# Recognizing a strand and a polar loop on a DUF2835 protein

The target, a DUF2835 domain-containing protein from Gammaproteobacteria, poses a mixed chemical problem. Its binding site combines a β-strand, where basic and nonpolar side chains alternate, with a polar loop. A binder must cover the nonpolar groups while replacing the hydrogen bonds that the polar ones make with water. All structures and effects on binding described here are computed, not measured.

Target sequence: MSENEYHFSLNLSAAEYMQYYQGSAQSVVVTTYQGLRVKFPASALRPYVSEGGVHGQFVLLTDANNKMRDLRRI

Starting minibinder: MLKIEKKKEDGEPYLIITAKGKKAAEVMSDVLEEIEYEDDEEYLTAIWSNDIATVNIEDKGDGKGYKKMLRLIKKFKKKLKKAEQ

Predicted complex (target, then binder):
Amino acid sequence: MSENEYHFSLNLSAAEYMQYYQGSAQSVVVTTYQGLRVKFPASALRPYVSEGGVHGQFVLLTDANNKMRDLRRI
Amino acid sequence: MLKIEKKKEDGEPYLIITAKGKKAAEVMSDVLEEIEYEDDEEYLTAIWSNDIATVNIEDKGDGKGYKKMLRLIKKFKKKLKKAEQ
């Protein structure tokens, strides 16, 4: 019932995305459309990775205590 | 101001760290962007603005979440002391 949505876009080039998987970082930091900063595990983006990097509009779903429930491309 | 809370969801413990106020949120933002890779575990989600930062660290009973919390708090306190001097 208590679920929060944080909407943002990502346009990571292949080079930018590789920084997350070459052992230097495990988290992604984004800015939502309302200006909030959000940090979440980089592994959540794996289903959306292509040869051009990671692109699209996304929503992060959390519970009332900001525990991550899901990350979806919309 | 830094607040640390232990909570449970579906019997699973987790830690909530709240840095409230512009200075504290800015310091926490710096810490969150500096956190380096340690392993493949997905225990941390953070959401913040100019005035507040909230960090959720899941602790699955293996102690890794707790250790991550301690590192984050140590970094935060070190940076905050520098910013207040």
């Amino acid at each position: 019932m208590s679920e929060n949505e944080y909407h943002f876009s990502l346009n990571l080039s292949a080079a930018e995305y590789m920084q997350y998987y070459q052992g230097s970082a495990q988290s992604v930091v984004v800015t939502t459309y309302q200006g909030l900063r959000v940090k979440f595990p980089a592994s959540a983006l794996r289903p959306y990775v292509s040869e051009g990097g990671v692109h699209g509009q996304f929503v992060l779903l959390t519970d009332a205590n900001n525990k991550m429930r899901d990350l979806r491309r919309i | 101001m830094l607040k640390i809370e232990k909570k449970k969801e579906d019997g699973e413990p987790y830690l909530i760290i709240t840095a409230k106020g512009k200075k504290a949120a800015e310091v926490m933002s710096d810490v969150l962007e500096e956190i380096e890779y340690e392993d493949d575990e997905e225990y941390l989600t953070a959401i913040w603005s100019n005035d507040i930062a909230t960090v959720n660290i899941e602790d699955k009973g293996d102690g890794k979440g707790y250790k991550k919390m301690l590192r984050l708090i140590k970094k935060f306190k070190k940076k905050l002391k520098k910013a207040e001097q």

The binder's third strand pairs with the target through backbone hydrogen bonds, from binder Ala46 to target Lys39 and from binder Trp48 to target Arg37. Neighboring binder strands meet the target loop around Asn65. Each design modifies the current lead, initially this starting sequence, and is compared with it. All replacements are in the binder.

## 1. Asn56Lys

Asn56Lys, in the fourth strand, is predicted to be very harmful. The original amide hydrogen-bonds to the backbone of target Asn65 and rests against target Asn66 and Lys67. The variant has no reliable modelled pose, but a longer, positive side chain plausibly fits poorly beside that lysine.

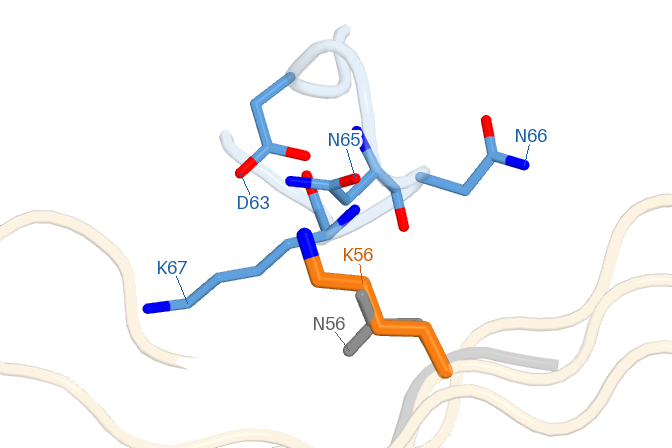
Asn56Lys laid onto the earlier design's pose near target Asp63, Asn65, Asn66 and Lys67, with the old side chain gray, the new one orange and target residues blue. Only one of the repeated predictions is pictured each time, with dashes for its possible hydrogen bonds; a bond that most other predictions lack is treated as absent in the text.

## 2. Tyr14Ser

Replacing Tyr14 with serine in the second strand is predicted to improve binding. Tyrosine packs against and hydrogen-bonds to target Asn65, whereas serine only grazes target Lys67. Binder Lys7 and Glu9 lose their bonds to target Asn65 and Arg69, but Glu9 also escapes the like charge of target Asp63, and binder Glu12 gains a backbone hydrogen bond to Lys67. Removing the ring may let the two loops settle together. This design becomes the current lead.

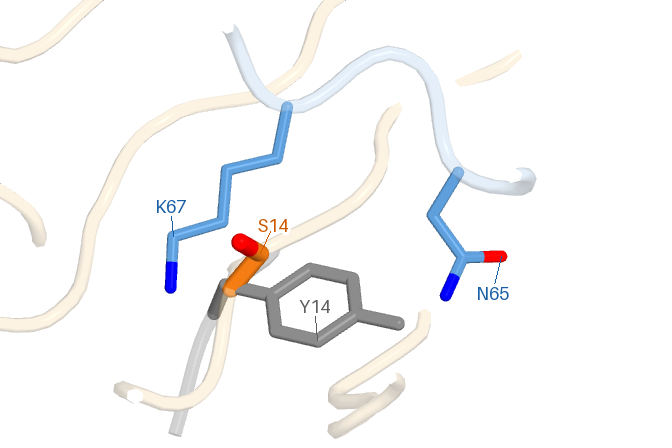
Tyr14Ser with target Asn65 and Lys67.

## 3. Glu36Ala and Trp48Phe

Together, Glu36Ala and Trp48Phe are computed to be unfavorable. In a binder loop, alanine gives up the glutamate's contact with target Ser24. Phe48 keeps the backbone pairing but packs only on target Arg37, where tryptophan also covers Val29, Val38 and Lys39. The smaller ring is a plausible cause, although neither replacement is isolated.

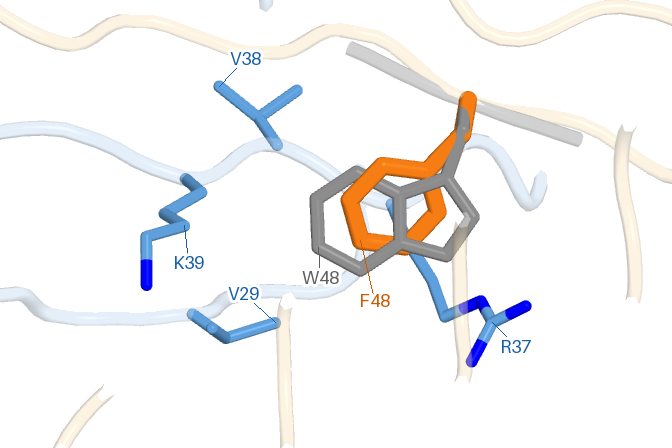
Trp48Phe with target Val29, Arg37, Val38 and Lys39.

## 4. Glu41Tyr and Ala46Gln

The combination of Glu41Tyr and Ala46Gln is predicted to impair binding severely. In the current lead, Glu41 of the second helix brushes target Pro41, and Ala46 pairs with target Lys39. Glutamine might crowd the paired strands, but no dependable pose emerges, and either replacement could be responsible.

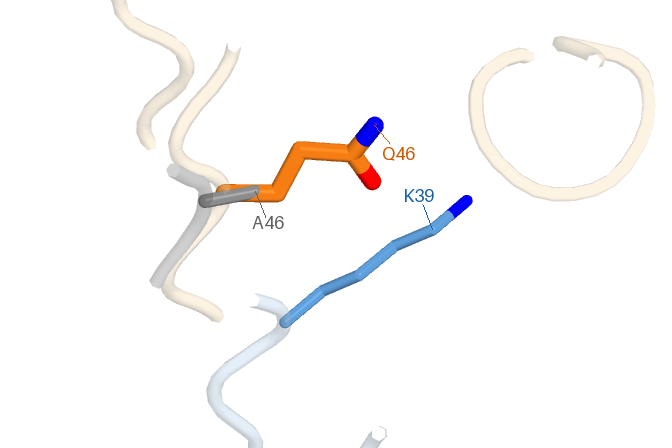
Ala46Gln with target Lys39.

## 5. Asn56Phe

Asn56Phe is predicted to be harmful. The ring lies against target Asn65, Asn66 and Lys67, but cannot supply the amide's hydrogen bond. Binder Glu12 also loses its bond to Lys67. Nonpolar contact appears to be a poor substitute for hydrogen bonding at this loop.

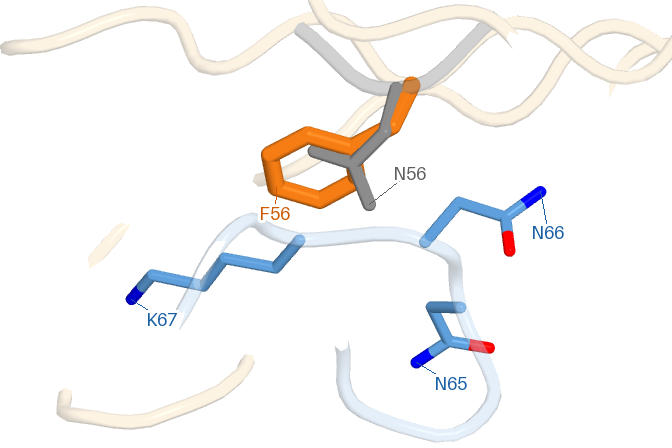
Asn56Phe with target Asn65, Asn66 and Lys67.

## 6. Thr45Trp

In the third strand, Thr45Trp is computed to be unfavorable. Threonine touches the target lightly, while tryptophan packs against target Phe40, Pro41, Ala44, Leu60 and Met68. Binder Asn56, however, loses its hydrogen bond and its contact with target Asn66. Filling this nonpolar patch may dislodge the adjoining polar contacts.

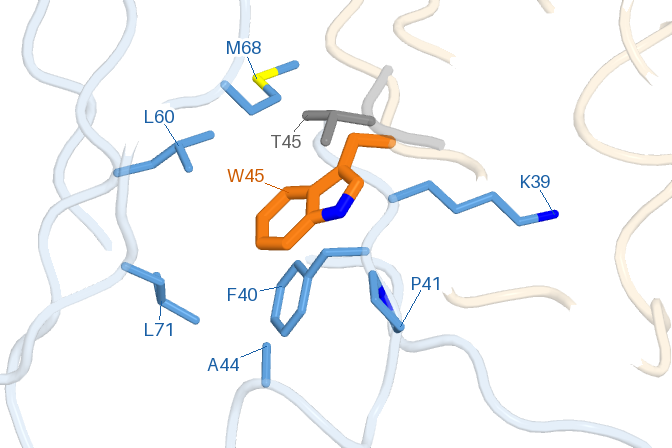
Thr45Trp with target Phe40, Pro41, Ala44, Leu60 and Met68.

## 7. Thr45Asn and Asn56Phe

Pairing Thr45Asn with Asn56Phe is predicted to impair binding. Asn45 packs on target Phe40 and Met68 and hydrogen-bonds to the backbone of target Asn66 and Met68. Phe56 again lacks the bond to target Asn65. The new bonds do not rescue the design, and the separate effect of Asn45 is unknown.

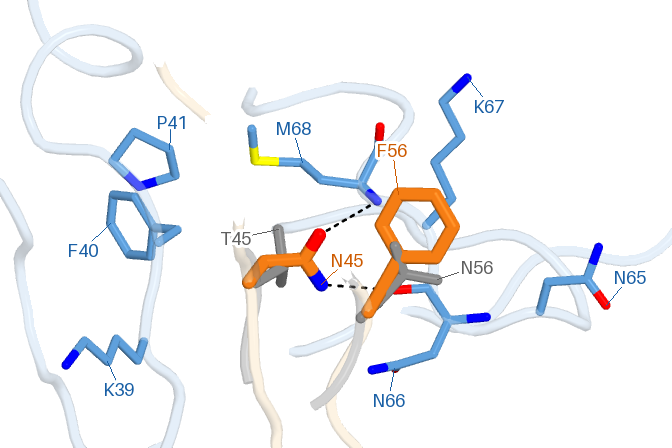
Thr45Asn and Asn56Phe with target Phe40, Asn65, Asn66, Lys67 and Met68.

## 8. Leu44Arg

Leu44Arg, also in the third strand, is computed to be strongly unfavorable. Leucine packs on target Lys39, which arginine hardly touches, and binder Glu42 loses its contacts with target Pro41 and Ser43. Lysine's hydrocarbon stem suits a nonpolar neighbor, while its charged tip probably repels arginine.

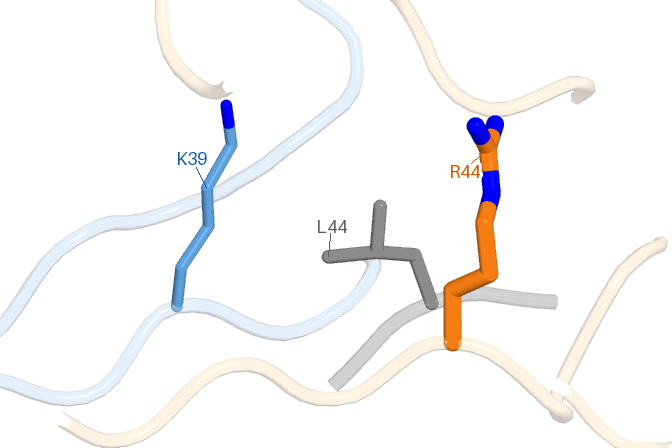
Leu44Arg with target Lys39.

## 9. Ser49Met

A large predicted impairment of binding follows Ser49Met. Serine, just beyond the third strand, skims target Leu36. Methionine packs on target Gly35 and Leu36, but binder Trp48 loses contact with target Val38. The added bulk may lever the tryptophan out of position.

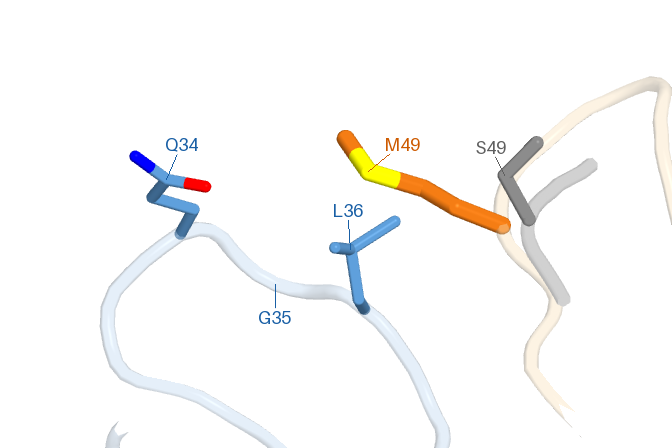
Ser49Met with target Gln34, Gly35 and Leu36.

## 10. Pro13Ala and Leu44Thr

Pro13Ala with Leu44Thr is predicted to be harmful. Loop position 13 makes no lasting target contact in either form, although neighboring Glu12 loses its bond to target Lys67. The shorter Thr44 scarcely reaches target Lys39. Greater loop flexibility, reduced packing or both could account for the result.

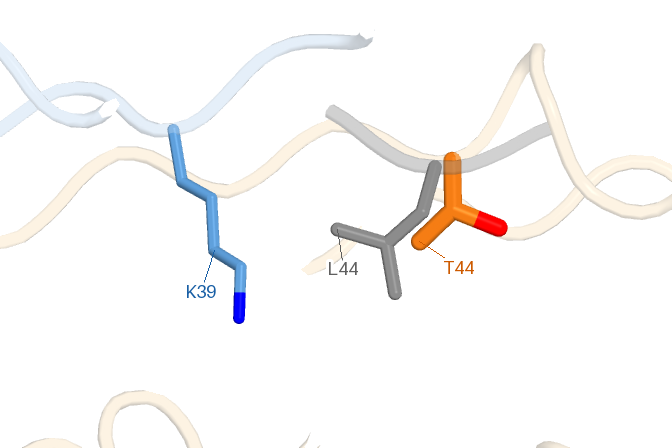
Leu44Thr with target Lys39.

## 11. Glu12Lys

The charge reversal Glu12Lys is computed to be unfavorable. This loop position loses its backbone hydrogen bond to target Lys67, and binder Glu9 moves near target Asp63. Repulsion between the two lysines may shift the loop, which would explain how a side chain replacement breaks a backbone bond.

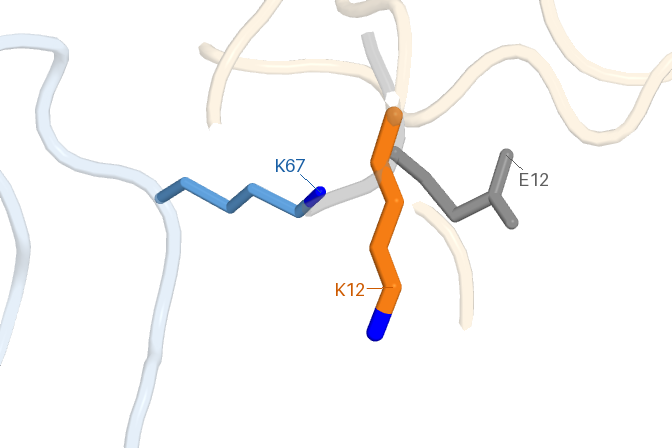
Glu12Lys with target Lys67.

## 12. Ser49Phe

Ser49Phe is predicted to impair binding, though less than methionine does. The ring likewise adds packing on target Gly35 and Leu36, and binder Trp48 again loses target Val38. Both variants suggest that bulk here disturbs the neighboring tryptophan, but the contacts do not explain their different severity.

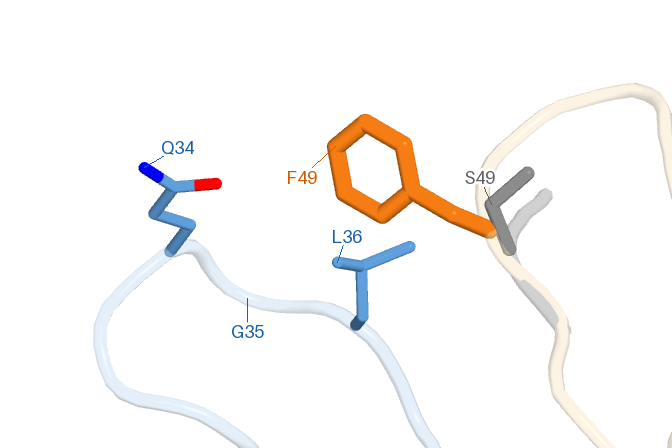
Ser49Phe with target Gln34, Gly35 and Leu36.

## 13. Glu12Lys and Leu44Phe

Combined, Glu12Lys and Leu44Phe are predicted to be harmful. Lys12 has no persistent target contact, while Phe44 packs on target Lys39 as leucine does. Since Glu12Lys is unfavorable alone, this design says little about phenylalanine.

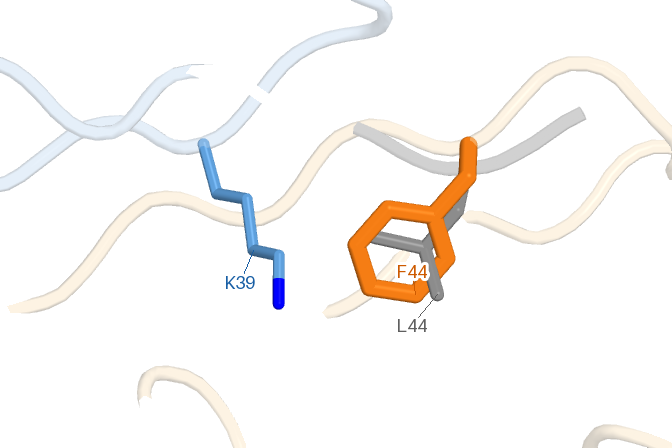
Leu44Phe with target Lys39.

## 14. Glu42Asp

Glu42Asp, in the second helix, is predicted to be harmless, leaving binding about the same. Both acids pack on target Pro41 and hydrogen-bond to target Ser43, so the shorter reach seems sufficient. The current lead retains glutamate.

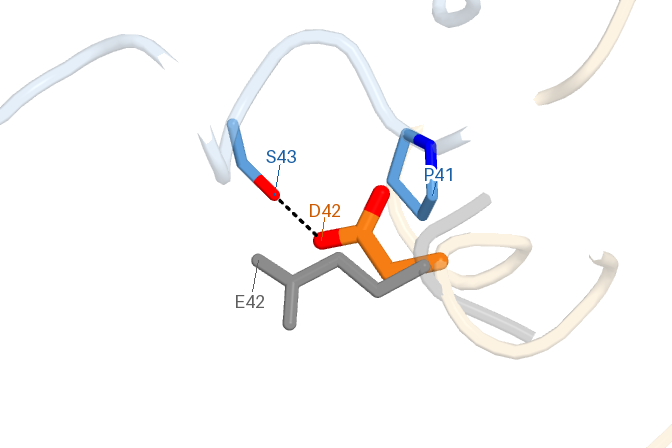
Glu42Asp with target Pro41 and Ser43.

## 15. Glu36Val

The loop replacement Glu36Val is predicted to be helpful. Glutamate rests on target Ser24, whereas valine makes no stable target contact. Binder Tyr37 leaves target Gln26, but binder Ile35 gains a backbone hydrogen bond to target Lys39, and binder Asp10 forms a salt bridge with target Arg69. The benefit is probably indirect, perhaps through loop shape. This design becomes the current lead.

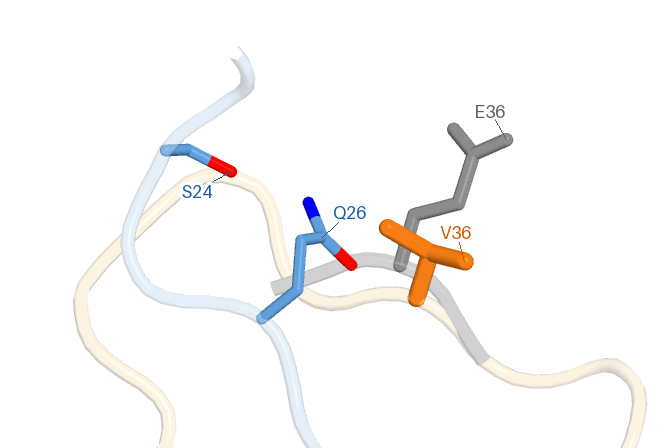
Glu36Val with target Ser24 and Gln26.

## 16. Ala46Lys

Ala46Lys is computed to be highly unfavorable. Alanine pairs through its backbone with target Lys39, and the variant yields no trustworthy pose. Like charge may contribute, but the earlier result involving neutral glutamine is also consistent with a simple lack of room.

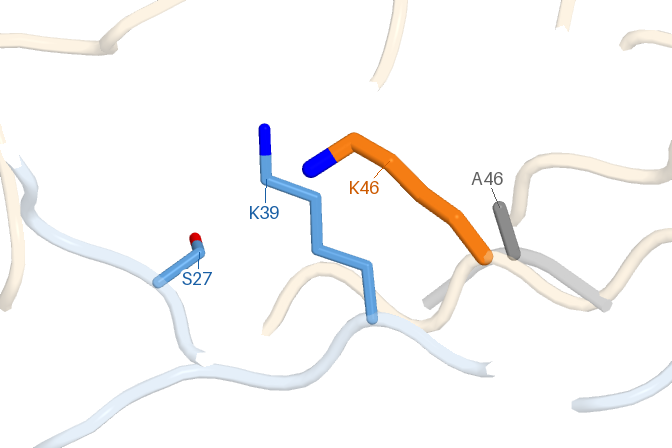
Ala46Lys with target Ser27 and Lys39.

## 17. Asn56Phe

In the lead carrying Val36, Asn56Phe is again predicted to impair binding. Packing on target Asn65, Asn66 and Lys67 replaces the amide's hydrogen bond, and binder Asp10 loses its bonds to target Lys67 and Arg69. The preference for asparagine thus holds in both backgrounds.

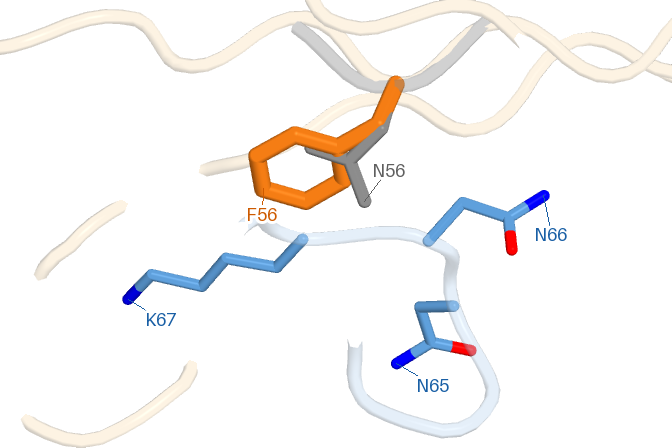
Asn56Phe with target Asn65, Asn66 and Lys67.

## 18. Leu32Trp

In the first helix, Leu32Trp is predicted to be very harmful. Leucine makes a backbone hydrogen bond to target Lys39. The tryptophan variant cannot be placed with confidence, so crowding of the interface or of the binder's own fold remains a conjecture.

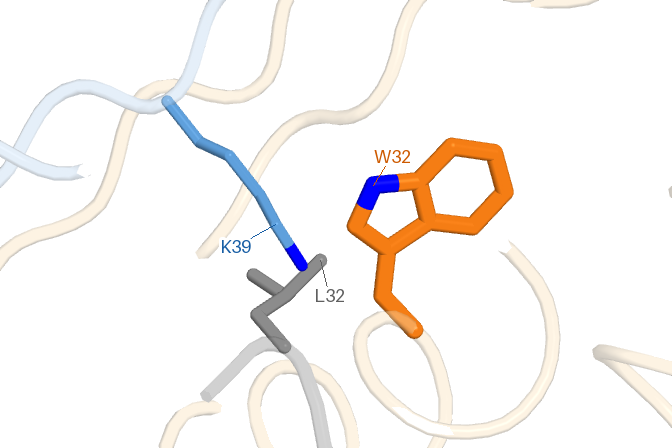
Leu32Trp with target Lys39.

## 19. Ile35Gln and Ile47Val

Ile35Gln together with Ile47Val is computed to be favorable. Gln35 trades a backbone bond to target Lys39 for glancing contacts with target Tyr20, Gln26 and Ser27. In the third strand, Val47 retains packing on target Tyr6, Val38 and Asn66 and adds Leu36, perhaps by sitting closer. Binder Glu41 gains a salt bridge with Lys39 and binder Tyr37 returns to Gln26, while binder Asp10 loses its salt bridge. Neither replacement can be credited alone, and both are carried forward.

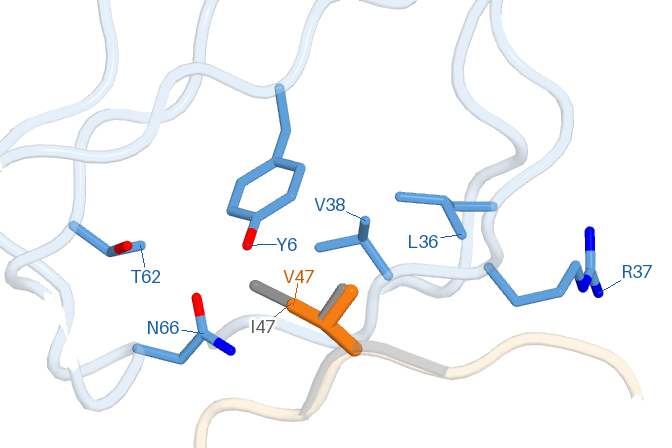
Ile47Val with target Tyr6, Leu36, Val38 and Asn66.

## What the target wants

The best design carries Tyr14Ser, Ile35Gln, Glu36Val and Ile47Val. It has a confidently modelled interface and is predicted to bind far better than the start.

Final sequence: MLKIEKKKEDGEPSLIITAKGKKAAEVMSDVLEEQVYEDDEEYLTAVWSNDIATVNIEDKGDGKGYKKMLRLIKKFKKKLKKAEQ

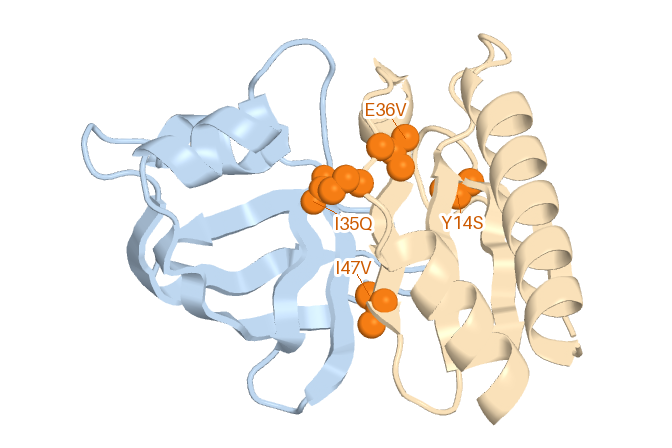
The final complex, with the target pale blue, the binder pale orange and side chains that differ from the start as orange spheres.

The predictions favor a closely paired strand along target Arg37 to Lys39. On the binder, this means a small Ala46, a branched nonpolar residue at 47, the broad ring of Trp48 and a small Ser49. Leu32 and Leu44 flank target Lys39, while binder Glu33 and Glu41 supply countercharges to Arg37 and Lys39. Either acid serves at binder position 42.

At the target's polar loop, the predictions favor the hydrogen-bonding amide of binder Asn56, serine over tyrosine at 14, and glutamate over lysine at 12. Away from direct contact, valine is preferred to glutamate at binder position 36.

They disfavor positive side chains near target Lys39 and Lys67, and added bulk at binder positions 32, 45, 46, 49 and 56. Extra packing appears to be a poor bargain when it displaces Trp48 or breaks the hydrogen bond from Asn56.